# Designing a minibinder against a DUF4878 domain-containing protein

How do you grip a surface that mixes exposed hydrophobic side chains with charges of both signs? That was the problem posed by this DUF4878 domain-containing protein from Gemmataceae. Covering nonpolar groups pays, but nearby charges need water or a suitable partner. Nothing here was measured: every structure and outcome is a computed prediction.

Target sequence: MFALVASLVLFPTADEKVQPNPRQVAEKYLAAALADKPEEAIPLALEGRSTAEPETIKKLREVVAGQKLSLPTVLFSDKKGYALAVSDEIAVPEGANQANNRGVLVFTLKKNAGGAWLVKDIDVRGAKATEEEVKKAKKLFEDGKEIPPSKS

Starting 93-residue minibinder: SEDDLFEGITPRQMEYIADILSRMPPVDPRAAERLRRKDDILERYEAGEAPARLAREIVDLLEEVAADADDEVERVFAEMQVRQVKSYRKGYQ

Backbone model:
């Protein structure tokens, strides 16, 4: 009796409609890309962007080079349909960052017409320069929690 | 000269730039000239033209794309890319 009830309780009808949030999408893309599973990463990419191409996954693996990283910073505006995710600081190949051999991955994400978050672009940037970009995004998303009507 | 400011640009930095250019939307008629300029730049890059000479044209093109963005967030993201390419200049910061 309880085993059948537990099985019914575990049937997640409401969860089947919940879209992954932009943190979950970016983390899934990163994990799949670093595990060399482009078939899992590419479906999470915005169509027509380089993130949907296997070459981007190869370049990402080369930049990260086996280092462990996470995405401590994720900012998003559900109303604007955009997100920004920034990784831990890692060692990057010489020349990827003008200031030093340290950098971060910067993800931009966009929500499609169906409400799914997709990885738009991934850039390797200097950590200090990225702090300034995060400040701009906080202002943009904080002030943009209510998306203004489009001006025609 | 402004070309001298980009003399230190690396192959990996040029790869980032080429990736940005490949993302430019091809279907907007208002952007048809920018598409031709992008294709010209990419052809010259593949033909071995020095990245420093291309970088100024690239910044100009990216700034036009940012200025023409219909969406505030797209503009801010495009401006972020402009700032990154400019950061490849000597003495930036």
């Amino acid at each position: 009796m309880f085993a059948l009830v537990a099985s019914l309780v575990l049937f997640p009808t409401a969860d089947e409609k919940v879209q992954p949030n932009p943190r979950q999408v970016a983390e899934k893309y990163l994990a799949a890309a670093l595990a060399d599973k482009p078939e899992e990463a590419i479906p999470l990419a915005l169509e027509g962007r380089s993130t949907a191409e296997p070459e981007t996954i190869k370049k990402l693996r080369e930049v990260v080079a086996g280092q462990k990283l996470s995405l401590p910073t994720v900012l998003f505006s559900d109303k604007k349909g955009y997100a920004l995710a920034v990784s831990d600081e890692i060692a990057v190949p010489e020349g990827a960052n003008q200031a030093n051999n340290r950098g971060v991955l910067v993800f931009t994400l966009k929500k499609n017409a169906g409400g799914a978050w997709l990885v738009k672009d991934i850039d390797v940037r200097g950590a200090k320069a990225t702090e300034e970009e995060v400040k701009k995004a906080k202002k943009l998303f904080e002030d943009g929690k209510e998306i203004p009507p489009s001006k025609s | 000269s402004e070309d001298d400011l980009f003399e230190g640009i690396t192959p990996r930095q040029m790869e980032y730039i080429a990736d940005i250019l490949s993302r430019m939307p091809p279907v907007d008629p208002r952007a048809a000239e920018r598409l031709r300029r992008k294709d010209d730049i990419l052809e010259r890059y593949e033909a071995g033209e020095a990245p420093a000479r291309l970088a100024r044209e690239i910044v100009d093109l990216l700034e036009e794309v940012a200025a023409d963005a219909d969406d505030e967030v797209e503009r801010v993201f495009a401006e972020m890319q402009v700032r990154q390419v400019k950061s490849y200049r000597k003495g930036y910061q």

The binder initially engaged mainly through its second and fifth helices. The fifth crossed the target's strands around Tyr82 and met the helix carrying Leu140. All mutations were in the binder, and each trial was built on and compared with the best design so far, the working design.

## Trial 1

As far as binding the target goes, Ala78Leu with Met80Phe was predicted to be beneficial. Both sat in the fifth helix, where position 78 had no stable target contact before or after. Met80 had touched the target's Arg125 and Glu133; Phe80 lay against Glu133 and Lys136, whose aliphatic stems may suit a flat ring.

The pose also shifted, adding binder Glu15's salt bridge to target Lys59, Val76's contact with target Lys136 and Gln81's hydrogen bond to target Asp123. Neither mutation could be credited alone, and both entered the working design.

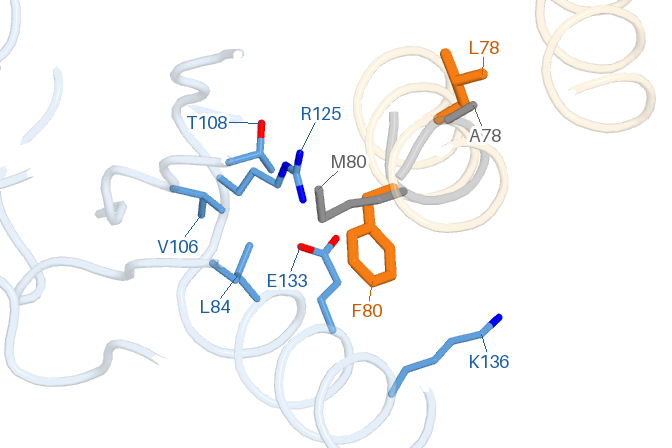
Met80Phe and Ala78Leu with target Arg125, Glu133 and Lys136, showing old side chains in gray, new ones in orange and target residues in blue. These views use one predicted model apiece and draw its polar contacts as dashes; the discussion ignores those that don't recur across predictions.

## Trial 2

With Arg12Tyr and Phe77Arg, predicted binding deteriorated sharply versus the working design, and no reliable pose emerged. Arg12, in the second helix, had only grazed the target, whereas Phe77, in the fifth, had rested on the target's Tyr82 and Thr108. Losing that ring seemed the likelier cause, though the pair was not separated.

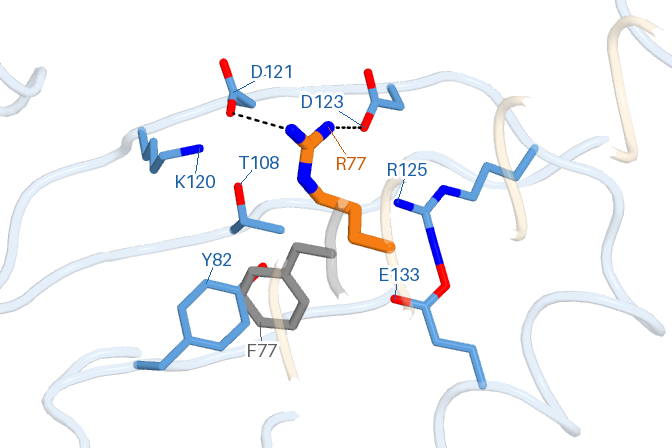
Phe77Arg with target Tyr82 and Thr108.

## Trial 3

Arg12Asn with Arg23Lys gave no real change in predicted binding and was not kept. Asn12 gained a hydrogen bond to the backbone of target Gly95. Further along the second helix, Lys23 stayed against target Arg49 but lacked the arginine's salt bridge to Asp121, and binder Val76 left target Lys136. Gains and losses may have cancelled.

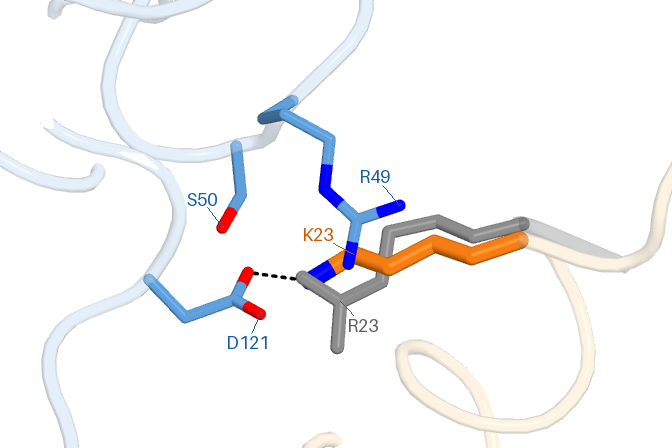
Arg23Lys with target Arg49, Ser50 and Asp121.

## Trial 4

For binding, Glu79Ala with Ser87Asn, both in the fifth helix, was predicted to be detrimental. Alanine gave up Glu79's salt bridge to target Lys136, while neither residue at 87 made a lasting contact. That bridge was the only visible loss, but the contacts did not establish it as the cause.

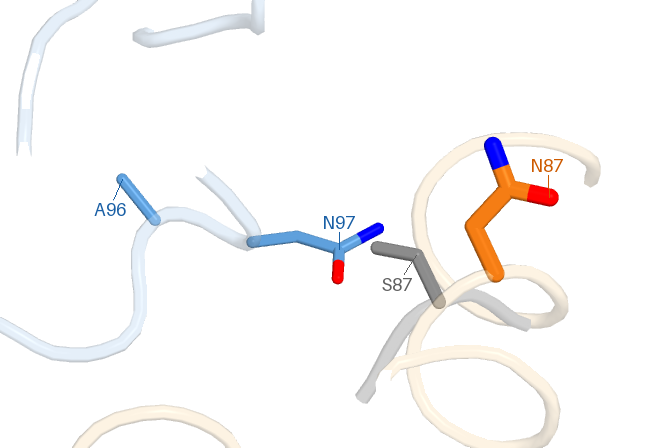
Ser87Asn with target Ala96 and Asn97.

## Trial 5

Phe77Trp made modelled binding fall steeply relative to the working design, leaving no trustworthy pose. Tryptophan is still aromatic, so aromaticity alone was not enough. The larger indole probably did not fit where phenylalanine had met the target's Tyr82 and Thr108.

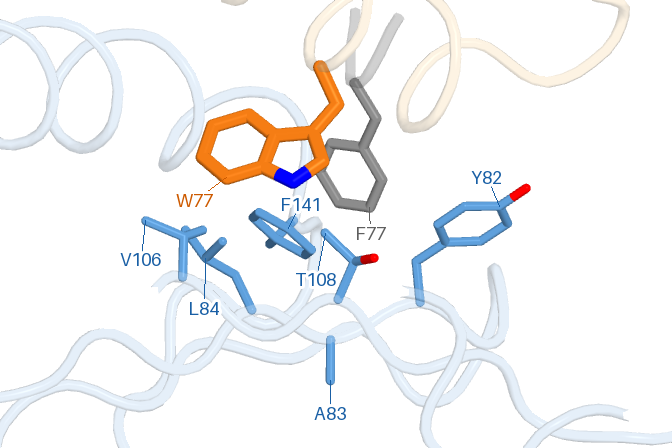
Phe77Trp with target Tyr82, Leu84, Thr108 and Phe141.

## Trial 6

Val73Lys gave a much worse predicted binder, with no dependable pose. Early in the fifth helix, valine had nestled among the target's Lys80, Tyr82, Leu140 and Phe141. A long, charged side chain would presumably be costly to bury in that largely nonpolar niche.

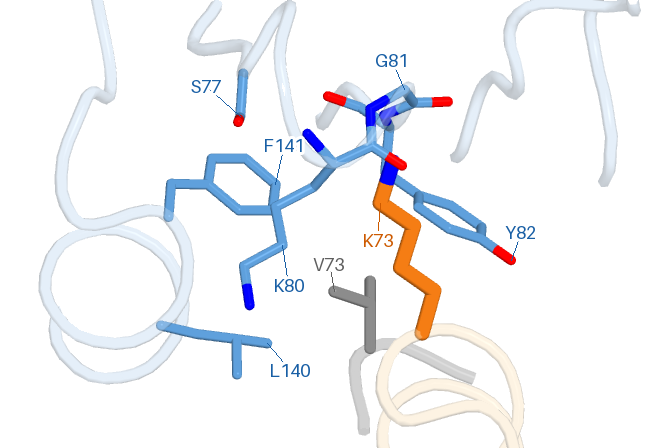
Val73Lys laid onto the earlier design's pose, with target Lys80, Tyr82, Leu140 and Phe141.

## Trial 7

In binding terms, Tyr16Phe with Val76Phe was computed to be strongly detrimental. Position 16, in the second helix, traded target Asp123 for Ala96. Phe76 kept valine's contacts with target Lys136 and Leu140 and added Glu133 and Ala137.

Although binder Arg83 gained a salt bridge to target Glu133, Glu74 lost its packing on target Tyr82 and its bridge to Lys110, and Phe80 left target Lys136. The bulkier ring may have wedged the fifth helix out of place, but the missing Tyr16 hydroxyl could also have mattered.

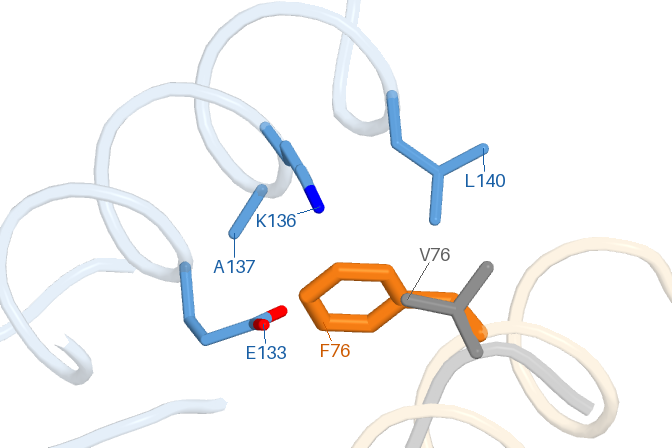
Val76Phe with target Glu133, Lys136, Ala137 and Leu140.

## Trial 8

With Phe77Leu, expected binding dropped far below that of the working design, and the complex could not be placed reliably. Leucine is hydrophobic but lacks a flat face to lay on the target's Tyr82 and Thr108. Together with the tryptophan result, this suggested a need for phenylalanine's particular size and shape.

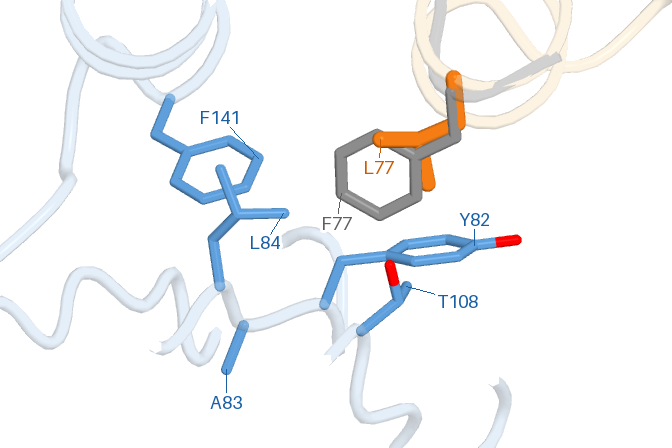
Phe77Leu with target Tyr82, Leu84, Thr108 and Phe141.

## Trial 9

Glu74Leu with Tyr92Phe produced a far poorer predicted binder without a credible pose. Glu74, in the fifth helix, had packed against and hydrogen-bonded to target Tyr82 while forming salt bridges with Lys110 and Lys120. Leucine could supply none of those polar links. Tyr92, in the binder's tail, had touched target Gln98, and its share of the loss was unknown.

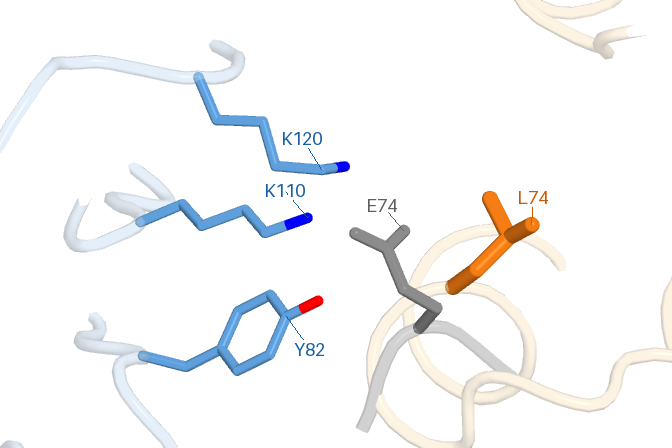
Glu74Leu laid onto the earlier design's pose, with target Tyr82, Lys110 and Lys120.

## Trial 10

Where binding was concerned, Thr10Leu with Glu74Gln was predicted to be very harmful, and the pose became uncertain. Thr10, in a loop, had no consistent target contact. Glutamine keeps glutamate's size and can hydrogen-bond, which pointed to the charge facing the target's two lysines, though Leu10 could not be excluded.

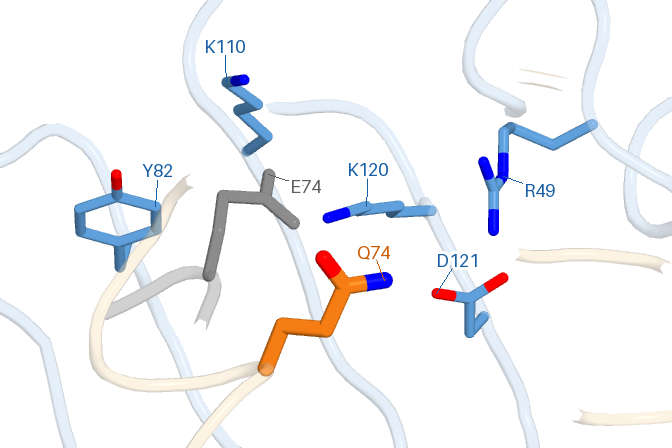
Glu74Gln with target Tyr82, Lys110 and Lys120.

## Trial 11

Pro25Val improved modelled binding over the working design and was carried forward. In the loop after the second helix, proline had made no lasting contact, whereas valine lay against target Arg49. It plausibly covered the arginine's aliphatic stem, and removing proline may have freed the backbone.

Binder Gln13 and Tyr16 gained contact with target Gly95, and Asp19 replaced Glu15 as the partner of target Lys59. Binder Gln81 lost its hydrogen bond to target Asp123, and Gln84 stopped packing on target Arg125.

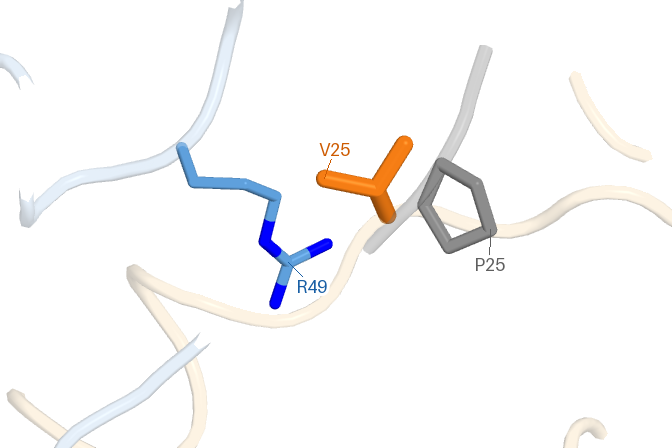
Pro25Val with target Arg49, the old binder laid onto the new pose.

## Trial 12

Glu72Gln with Glu79Gln left predicted binding essentially unchanged and was not adopted. At the start of the fifth helix, Gln72 rested on target Leu140 just as glutamate had. Gln79 lost the salt bridge to target Lys136, so that bridge appeared dispensable and was a doubtful explanation for trial 4.

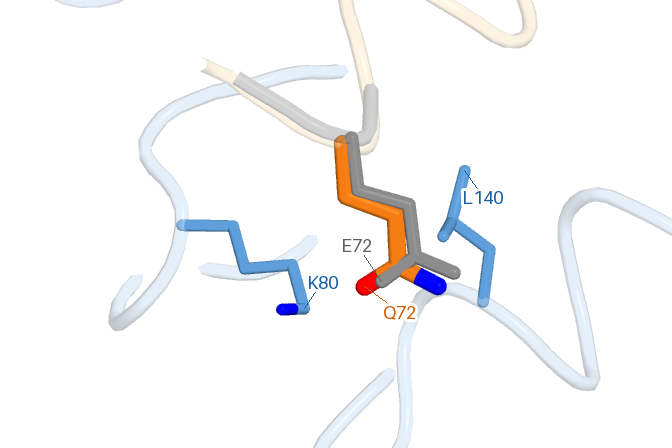
Glu72Gln with target Lys80 and Leu140.

## Trial 13

For target binding, Glu72His with Tyr88Arg was computed to be severely detrimental, yielding no reliable pose. Glu72 had touched target Leu140, and Tyr88, late in the fifth helix, had hydrogen-bonded to the backbone of target Gly95. Charge at 72 had seemed unnecessary, so histidine's shape or the loss of tyrosine was the more plausible culprit.

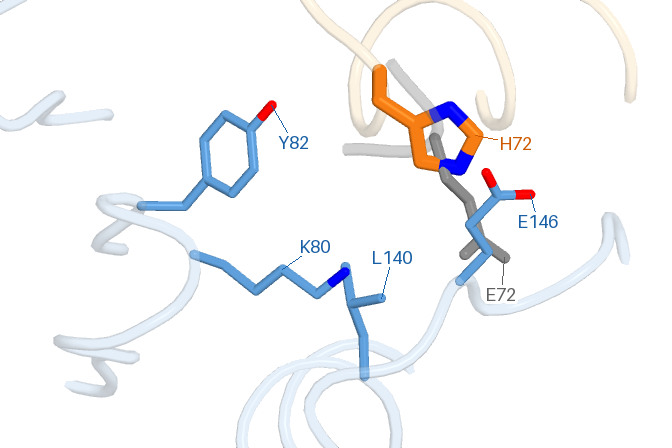
Glu72His with target Lys80, Tyr82 and Leu140.

## Trial 14

With Gln13Tyr and Val73Glu, predicted binding deteriorated greatly against the working design, and no convincing pose remained. Gln13, in the second helix, had lain against target Gly95. Glu73 put a charge into the niche beside target Leu140 and Phe141. Recalling trial 6, that niche probably disfavored either sign, although Tyr13 may have contributed.

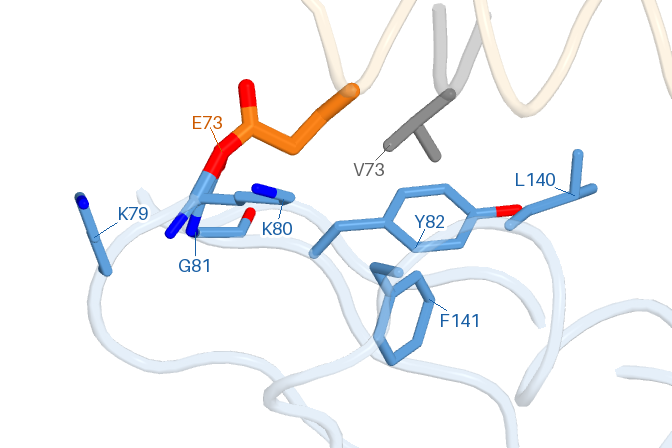
Val73Glu with target Lys80, Tyr82, Leu140 and Phe141.

## Trial 15

Tyr16Ile with Tyr88Val made a much weaker predicted binder, again without a trustworthy pose. Tyr16 had covered the target's Gly95 and Ala96, and Tyr88 had hydrogen-bonded to that loop's backbone. Shorter, branched side chains lack both the reach and the hydroxyl, but which loss mattered more was unresolved.

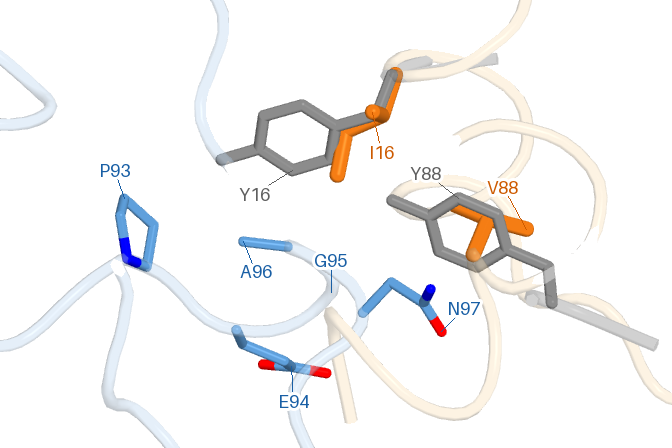
Tyr16Ile and Tyr88Val laid onto the earlier design's pose, with the target loop from Pro93 to Asn97.

## Trial 16

As far as binding went, Gln81Arg with Arg83Glu, both in the fifth helix, was predicted to be highly beneficial. Gln81 had only brushed the target's Asp123 and Arg125. Arg81 packed against Asp121 and Asp123 and formed salt bridges with both, despite the nearby positive charge of target Arg49. Arg83 had lacked a stable contact, and Glu83 merely skimmed target Arg125.

Binder Arg23 swapped a backbone hydrogen bond with target Arg49 for a bond to the Ile122 backbone, and Gln84 went from hydrogen bonding to packing with target Arg125. Pairing with the aspartates was the likeliest source of the gain, though it was not isolated. Both mutations joined the working design.

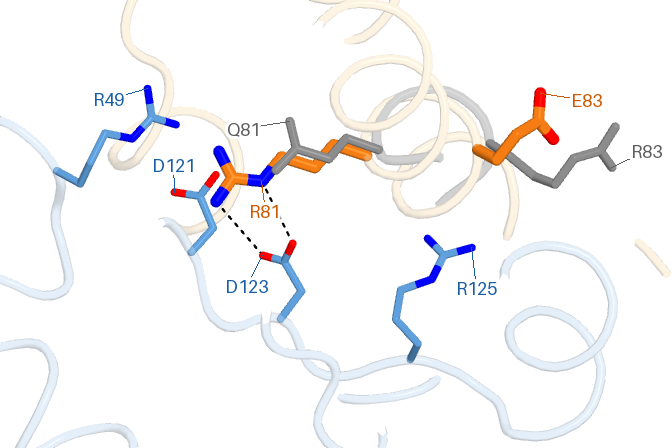
Gln81Arg and Arg83Glu with target Arg49, Asp121, Asp123 and Arg125.

## Trial 17

Asp19Asn with Glu74Ser sent computed binding far below the working design's and left the pose undetermined. Each removed a carboxylate: Asp19, in the second helix, had paired with target Lys59, and Glu74 with Lys110 and Lys120. Either loss could have contributed.

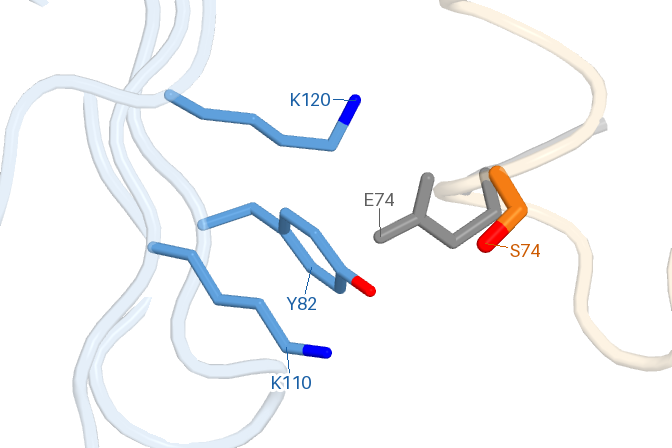
Glu74Ser laid onto the earlier design's pose, with target Tyr82, Lys110 and Lys120.

## Trial 18

Glu74Lys gave a far worse predicted binder, with no reliable pose. This single mutation placed a positive charge where glutamate had joined the target's Tyr82, Lys110 and Lys120. Every replacement at 74 had removed the carboxylate, the simplest shared explanation for their losses.

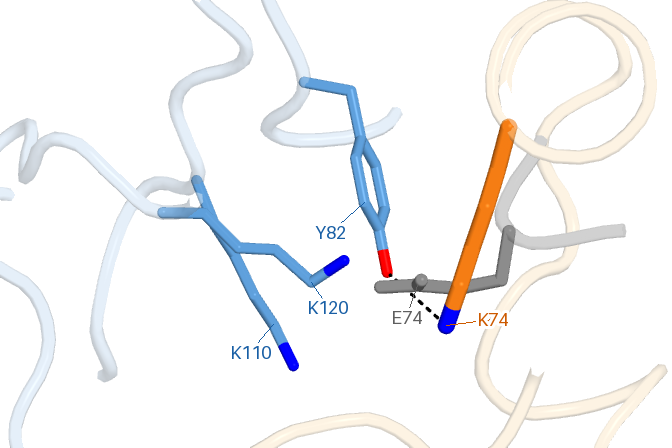
Glu74Lys with target Tyr82, Lys110 and Lys120.

## What this target wants from a binder

The best design came from trial 16 and carried Pro25Val, Ala78Leu, Met80Phe, Gln81Arg and Arg83Glu. It was predicted to bind far better than the starting design, with a confidently modelled interface.

Final sequence: SEDDLFEGITPRQMEYIADILSRMVPVDPRAAERLRRKDDILERYEAGEAPARLAREIVDLLEEVAADADDEVERVFLEFRVEQVKSYRKGYQ

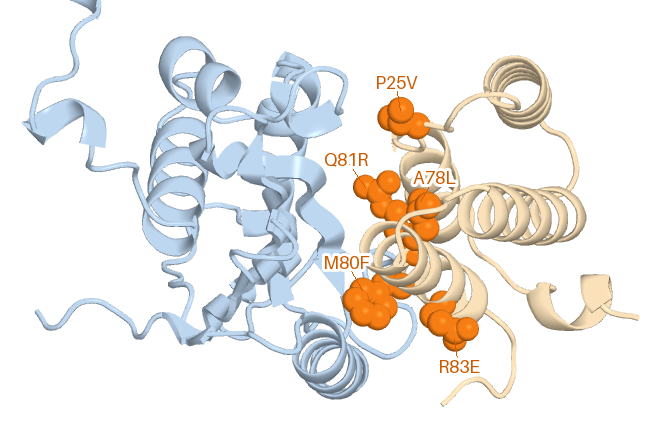
The final complex, with the target pale blue, the binder pale orange and side chains that differ from the start as orange spheres.

The predictions favored three anchors on the binder's fifth helix: a small hydrophobic Val73 beside target Leu140 and Phe141, a negative Glu74 facing target Lys110 and Lys120, and Phe77 on target Tyr82 and Thr108. Around them, they favored Val25 against target Arg49 and, as parts of paired changes, Arg81 at the target's Asp121 and Asp123 and Phe80 against its Glu133 and Lys136.

Less directly, they supported keeping the binder's Tyr16 and Tyr88 along the target's Gly95 loop, while the charges at binder positions 72 and 79 looked optional. They argued against a charge at 73, losing the carboxylate at 74, a larger or nonaromatic residue at 77 and, tentatively, extra bulk at 76.